# Fitting a minibinder to a thioesterase's β-sheet

An exposed β-sheet poses an awkward chemical problem: small nonpolar side chains lie among charged and polar ones, and covering the first can strip water from the second. The sheet here belongs to a YbgC/FadM family acyl-CoA thioesterase from the Terrabacteria group, and its partner is a 66-residue minibinder.

Target: MYTYTHHRKVAYHETDKMGITHHANYVKFLEEARVGYLESIGLPFQLFESRGVTSPVVGIQIEYHHPSTFGDELLIAVVVTKYTGVRYEVAYEITQASDGAQVAVASSKHCFLAESKVVSLKKACPDLHETFSRRIAEA

Starting binder: QAQSSSGFSPASFAARRRRRRRIRRQARRRLRKFLRFLRRNAGEISPEEVRAIRRMFARQLRALLQ

The two are predicted to dock like this:
């Protein structure tokens, strides 16, 4: 199975009054990492959009284990754990690059929409479906 | 005993060995917590998914041990 690692540093404006990364910003970090994952398999968001397809988040789960602060480098490991062509699921692990401490673990669930309706990517965009199914399975 | 400028001593060697053991234990705990989280929230995960996650952790571990 294909895995992807996103790198990013915590920005000053992403921290709260105590200097700790605000918990809500981790949701944005997951999106950054998922965008990077899709680009790395040749399926950038712009390609879906050019076909009239969007893929909204339909659910997120996050567990926080350690804080992060301004200037910390975070590694966000990304893997697609499920893909049916109608829906897919993504798993994430966020770690400190410096010492490997586990900052958070997360999962997200997604569907595909065209014209505001849930669609099968296999039926709507067979070539994107083939790329998605093949690339997520690569070692 | 004072550490030498060459960076090698019995104490320095022991300290590096202890650090590597801590990093390995940490990696095992991380993997266990991550898999437990996925089973609770993503339902059943396949043996293939577990193997891929283990390989990802192994790559991260090698980087930390360099």
């Amino acid at each position: 199975m294909y895995t992807y690692t996103h790198h990013r540093k915590v920005a000053y404006h992403e921290t709260d009054k105590m200097g700790i990364t605000h918990h809500a910003n981790y949701v944005k970090f997951l999106e950054e990492a998922r965008v990077g994952y899709l680009e790395s398999i040749g399926l950038p968001f712009q390609l879906f959009e050019s076909r009239g397809v969007t893929s909204p988040v339909v659910g997120i789960q996050i567990e926080y284990h350690h804080p992060s602060t301004f200037g910390d480098e975070l590694l966000i490991a990304v893997v697609v754990t499920k893909y049916t062509g109608v829906r897919y699921e993504v798993a994430y692990e966020i770690t400190q690059a410096s010492d490997g401490a586990q900052v958070a673990v997360a999962s997200s669930k997604h569907c595909f929409l065209a014209e505001s309706k849930v669609v099968s990517l296999k039926k709507a965009c067979p070539d994107l479906h083939e790329t998605f199914s093949r690339r997520i399975a690569e070692a | 005993q004072a550490q030498s400028s060459s960076g090698f001593s019995p104490a320095s060697f022991a300290a590096r060995r202890r650090r590597r053991r801590r990093i390995r234990r940490q990696a095992r705990r991380r993997l266990r917590k991550f898999l437990r989280f996925l089973r609770r929230n993503a339902g059943e995960i396949s043996p293939e998914e577990v193997r891929a996650i283990r390989r990802m952790f192994a790559r991260q571990l090698r980087a930390l041990l360099q």

The binder lays two helices across the target's strands and an adjoining loop. All structures and changes in binding are computational predictions, unconfirmed by measurement. Each variant is built from, and compared with, the best design so far.

## Phenylalanine in place of Ala42

Phenylalanine in place of Ala42 brings a large predicted impairment. The alanine, on the first helix, only grazes the target's Glu89. The variant has no reliable modelled placement, so contacts cannot explain the loss. Alanine stays.

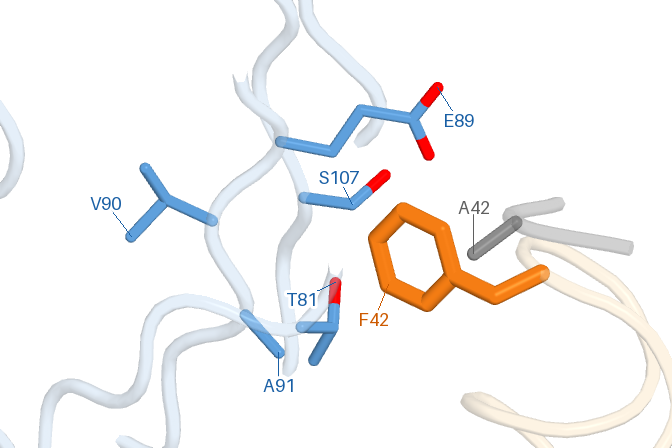
Phenylalanine (orange) in place of Ala42 (gray), with target residues including Thr81, Glu89 and Ala91 in blue. Only one of the repeated predictions is pictured each time, with dashes for its possible hydrogen bonds; some don't hold up in repeat predictions, and the text doesn't count them.

## Tyrosine in place of Arg30

For tyrosine in place of Arg30, the computed verdict is a far weaker binder. This first-helix arginine forms a salt bridge with the target's Glu93 and a backbone hydrogen bond with its Gln102. Tyrosine yields no convincing complex, plausibly because the positive charge is gone, and is dropped.

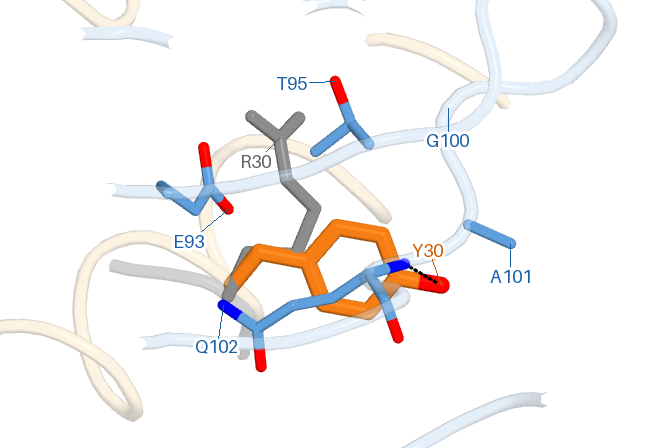
Tyrosine in place of Arg30, with target Glu93, Thr95 and Gln102.

## Asparagine in place of Phe57

Carrying asparagine in place of Phe57, the binder is predicted to bind far worse. The second-helix ring rests against the target's Glu93, whereas the small amide leaves the binder's position uncertain. Lost bulk may be responsible. The starting design stands.

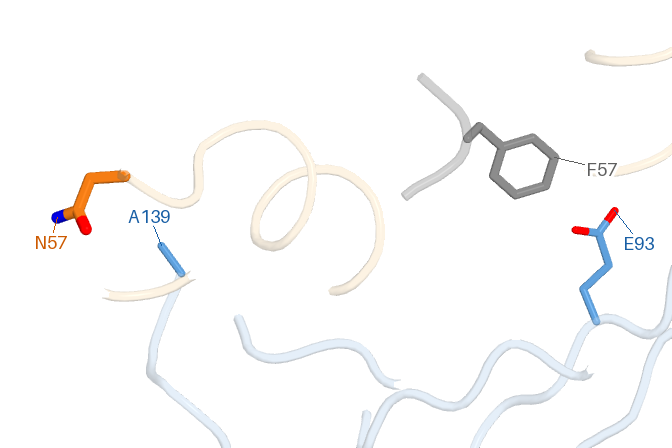
Asparagine in place of Phe57, overlaid on the earlier design's pose, with target Glu93 and Ala139.

## Tyrosine in place of Glu49

Tyrosine in place of Glu49 causes a severe predicted setback and is discarded. The glutamate, on the second helix, lies against the target's Met1. With no dependable structure for the variant complex, the cause is unclear.

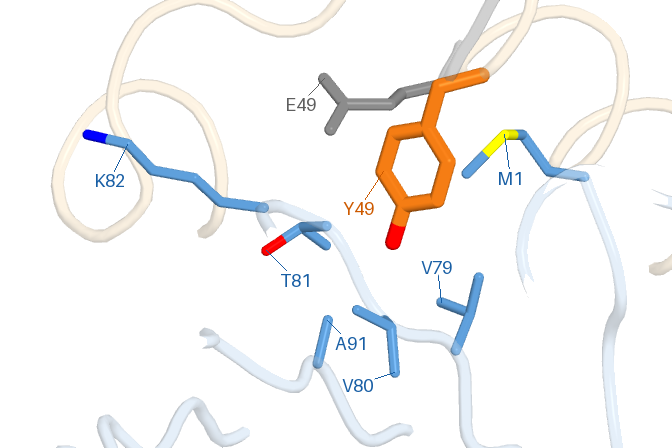
Tyrosine in place of Glu49, with target Met1, Val79 and Thr81.

## Histidine in place of Phe57

For histidine in place of Phe57, the prediction is an improved binder. Where phenylalanine simply leans on the target's Glu93, histidine hydrogen-bonds to it. A polar ring may suit the carboxylate while keeping bulk and reach that asparagine lacks. The binder's Arg30 also gains contact with target Thr95. His57 is carried forward.

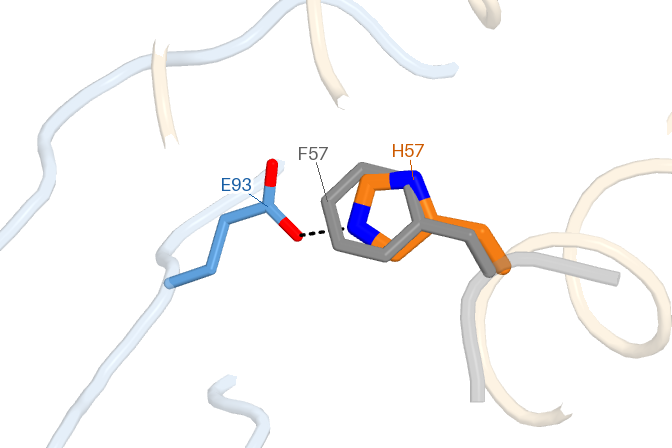
Histidine in place of Phe57, with target Glu93.

## Alanine in place of Gln26

With alanine in place of Gln26, the binder is expected to bind worse. This first-helix glutamine hydrogen-bonds to the backbone of target loop residues Asp99 and Gly100. Alanine's methyl group cannot do so and finds no lasting contact, which probably explains the decline. Glutamine stays.

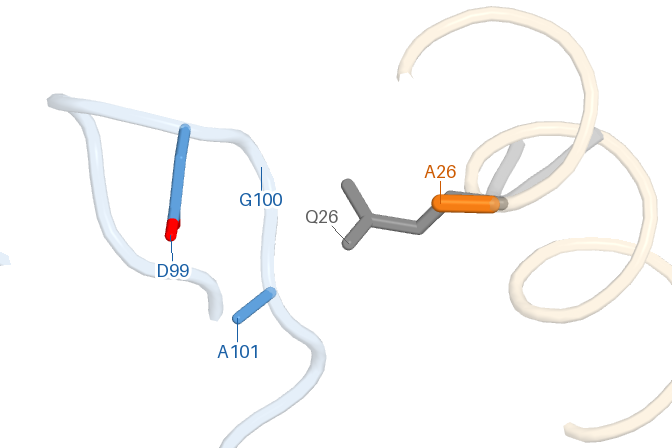
Alanine in place of Gln26, with target Asp99, Gly100 and Ala101.

## Glutamine in place of Leu38

Glutamine in place of Leu38 is a predicted impairment. The first-helix leucine covers the target's Ala91, while glutamine only skims that area, perhaps because an amide is a poor match for a methyl group. New contacts appear along the second helix, but the binder's Gln26 loses its loop hydrogen bonds. Leucine is retained.

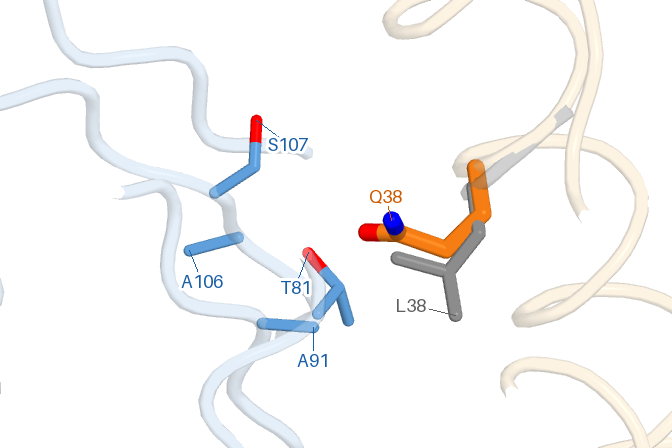
Glutamine in place of Leu38, with target Thr81, Ala91, Ala106 and Ser107.

## Tryptophan in place of Gln26, asparagine in place of His57

For tryptophan in place of Gln26 with asparagine in place of His57, the computed result is a much poorer binder. The original side chains hydrogen-bond to the target's loop and its Glu93, respectively. No trustworthy placement emerges without them, and the blame cannot be divided. Neither change is kept.

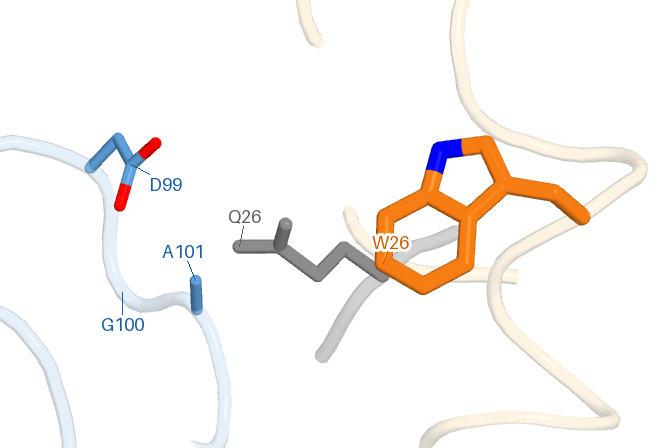
Tryptophan in place of Gln26, overlaid on the earlier design's pose, with target Asp99, Gly100 and Ala101.

## Leucine in place of Phe37, methionine in place of Leu64

Carrying leucine in place of Phe37 and methionine in place of Leu64, the binder is predicted to bind worse. The first-helix ring spans the target's Gln61, Glu63 and Val105 through Ser107, but leucine reaches only Val105. On the second helix, methionine trades target Asp99 for Ala97. Reduced coverage of the sheet is a plausible cause, though not isolated, and both changes are dropped.

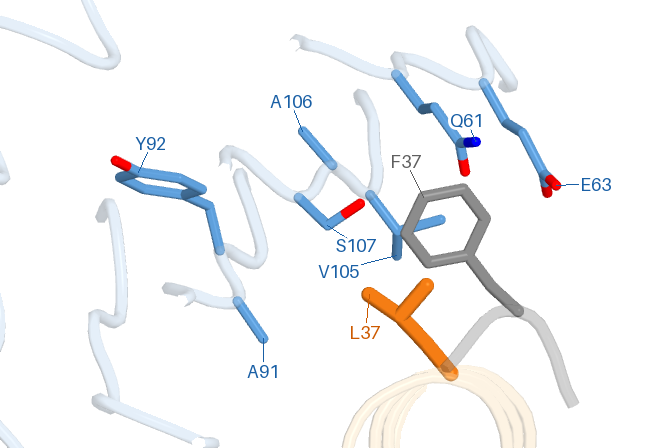
Leucine in place of Phe37, with target Gln61, Glu63 and Val105 through Ser107.

## Asparagine in place of Gln26, methionine in place of Lys33

Asparagine in place of Gln26 plus methionine in place of Lys33 gives a predicted improvement. The shorter amide keeps the hydrogen bond to the target's Asp99 backbone and nestles against its Gly100 and Ala101. Further along the first helix, lysine's contact with target Gln102 gives way to methionine's light touch on that residue and His65. The binder's Arg22 also gains a salt bridge to target Asp99. Either change could be responsible, and both go forward.

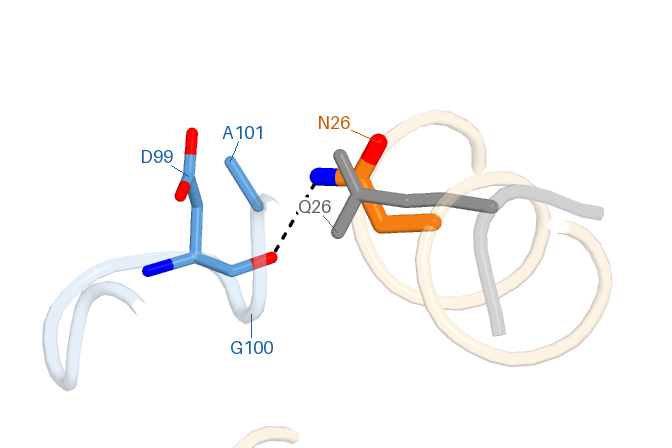
Asparagine in place of Gln26, with target Asp99, Gly100 and Ala101.

## Tyrosine in place of Asn41

For tyrosine in place of Asn41, the modelled verdict is a roughly equivalent binder. Both side chains meet the target's Gln61 from the first helix, and the larger ring finds no additional partner. Asparagine stays.

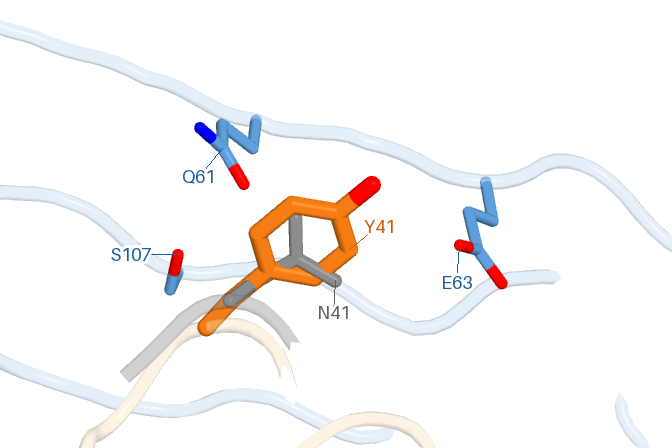
Tyrosine in place of Asn41, with target Gln61, Glu63 and Ser107.

## Threonine in place of Phe37

With threonine in place of Phe37, the binder is expected to bind far worse. Threonine still touches the target's Val105 but gives up its Glu63, Ala106 and Ser107. This lone change suggests that a broad side chain is needed to bridge the strands. Phenylalanine remains.

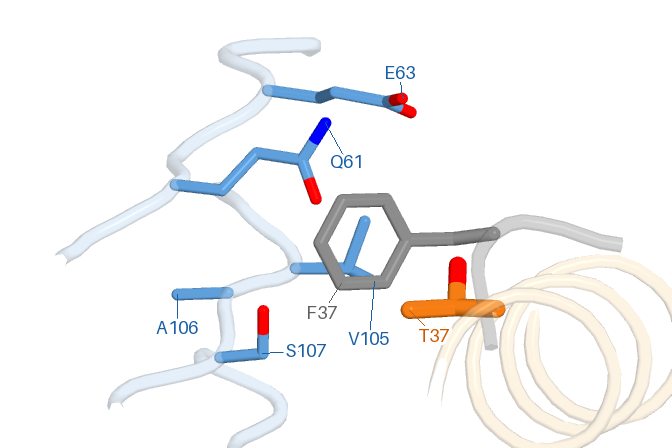
Threonine in place of Phe37, with target Glu63 and Val105 through Ser107.

## Phenylalanine in place of Ala42

Phenylalanine in place of Ala42 is, this time, a predicted improvement and is kept. Alanine scarcely reaches the target's Glu89, while the ring settles against its Thr81, Glu89, Ala91 and Ser107, probably burying more surface. The same change fares very badly in the starting design, so its value appears to depend on one or more of the binder's Asn26, Met33 and His57.

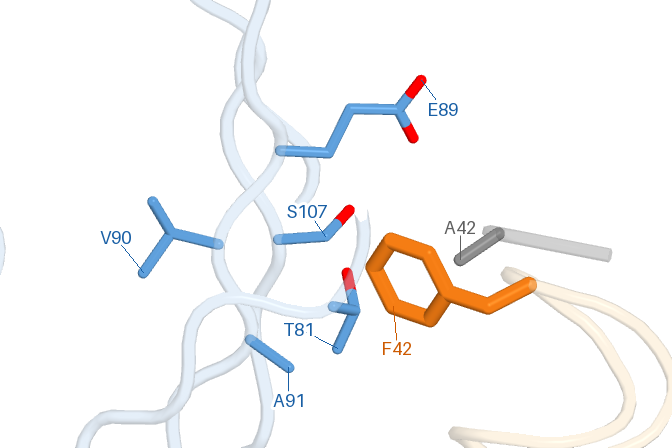
Phenylalanine in place of Ala42, with target Thr81, Glu89, Ala91 and Ser107.

## Phenylalanine in place of Arg30

For phenylalanine in place of Arg30, the prediction is a badly impaired binder with no credible docked arrangement. Arginine pairs with the target's Glu93 and lies along its Thr95 and Gln102. Like tyrosine, phenylalanine cannot supply that salt bridge, a likely reason for the loss. Arginine stays.

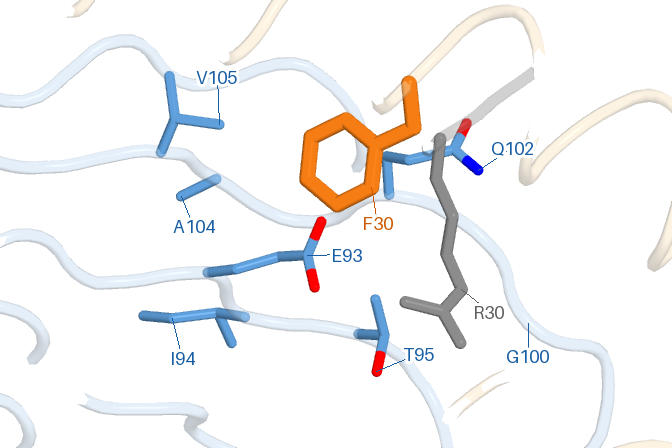
Phenylalanine in place of Arg30, with target Glu93, Thr95 and Gln102.

## Leucine in place of Phe37, glutamine in place of Glu48

Carrying leucine in place of Phe37 and glutamine in place of Glu48, the binder is predicted to bind far worse. Leucine holds the target's Val105 and Ala106 but loses its Glu63. Position 48, on the second helix, has no persistent partner before or after. Suspicion falls on the missing ring, although the altered charge could also matter. The pair is dropped.

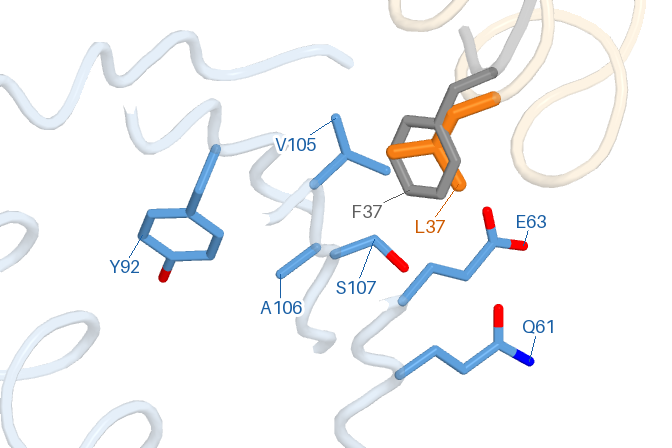
Leucine in place of Phe37, with target Glu63, Val105 and Ala106.

## Valine in place of Ile53

Valine in place of Ile53 is a predicted wash. This second-helix isoleucine merely brushes the target's Met1 and Val79, and valine still brushes Met1, so there seems little to lose. Isoleucine is retained.

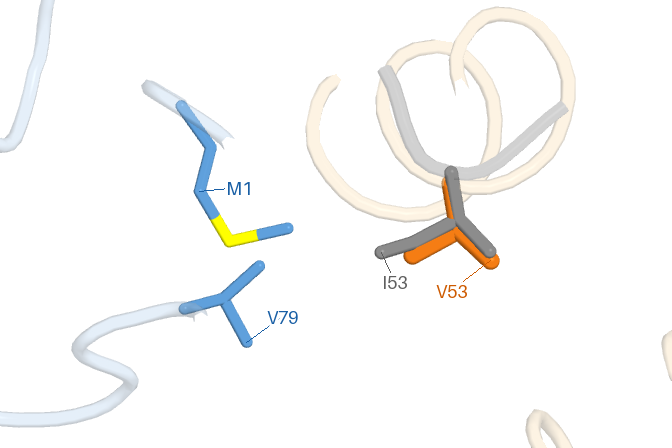
Valine in place of Ile53, with target Met1 and Val79.

## Methionine in place of Leu38, aspartate in place of Glu48

For methionine in place of Leu38 with aspartate in place of Glu48, the computed verdict is a comparable binder. Methionine firms up leucine's now faint contact with the target's Thr81 and Ala91, while neither acid steadily engages the target. The closer packing brings no evident net gain, and neither change is kept.

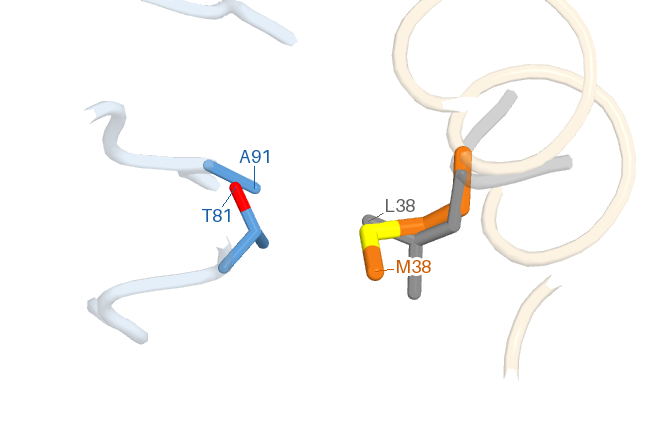
Methionine in place of Leu38, with target Thr81 and Ala91.

## Histidine in place of Arg19

With histidine in place of Arg19, the binder is expected to bind much like the best design so far. Both first-helix residues hydrogen-bond to the target's Ser98 backbone, and histidine also meets its Asp99. Preserving that bond may be enough. Arginine stays.

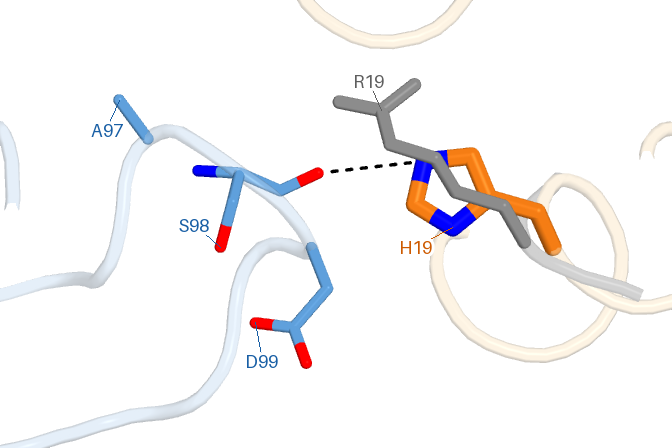
Histidine in place of Arg19, with target Ala97, Ser98 and Asp99.

## Tyrosine in place of Phe37, serine in place of His57

Tyrosine in place of Phe37 plus serine in place of His57 brings a large predicted impairment, with no well-defined complex. Tyrosine adds a hydroxyl to the ring covering the target's Glu63, Val105 and Ala106, and serine may be too short to inherit histidine's bond to target Glu93. Their effects cannot be separated, and both are discarded.

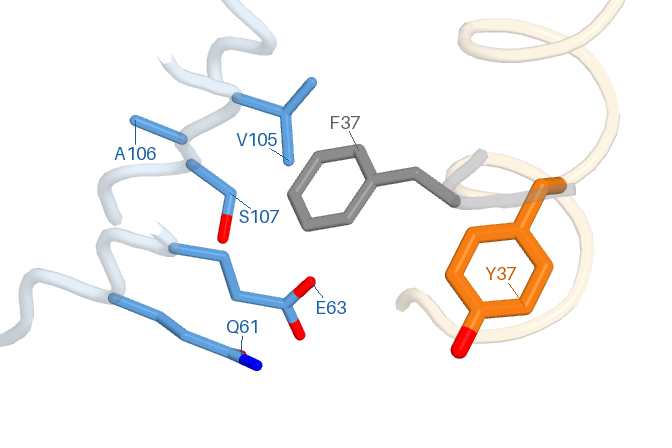
Tyrosine in place of Phe37, with target Glu63, Val105 and Ala106.

## What this target wants

The best design overall carries asparagine in place of Gln26, methionine in place of Lys33, phenylalanine in place of Ala42 and histidine in place of Phe57. It is predicted to bind far better than the start, through a confidently modelled interface.

Final binder: QAQSSSGFSPASFAARRRRRRRIRRNARRRLRMFLRFLRRNFGEISPEEVRAIRRMHARQLRALLQ

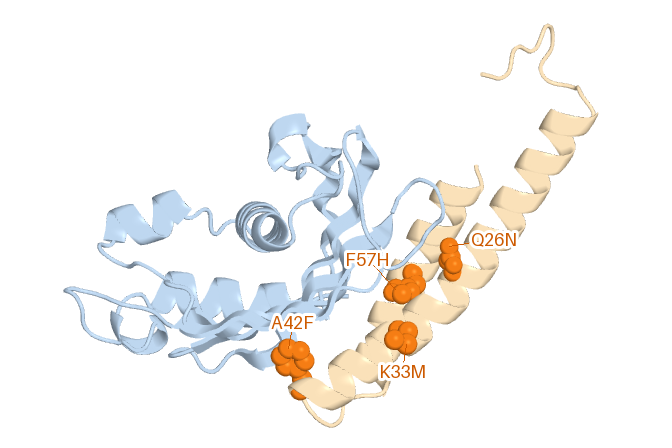
The final complex, with the target pale blue, the binder pale orange and the changed side chains as orange spheres.

The predictions favor polar partners for the target's Glu93: arginine at binder position 30 and histidine at 57. Across the strands they favor phenylalanine at 37 and, once the other retained changes are present, at 42, with nonpolar leucine or methionine at 38. The target's loop around Ser98 and Asp99 appears to suit an amide at binder position 26 and a hydrogen-bonding side chain at 19. Binder positions 41 and 53 tolerate the alternatives tried.

The predictions argue against aromatic rings at binder position 30, smaller side chains at 37, alanine at 26, glutamine at 38, tyrosine at 49 and asparagine at 57. Overall, they favor a binder that covers the sheet with broad rings while offering charge and hydrogen bonds to the carboxylates and loop backbone beside them.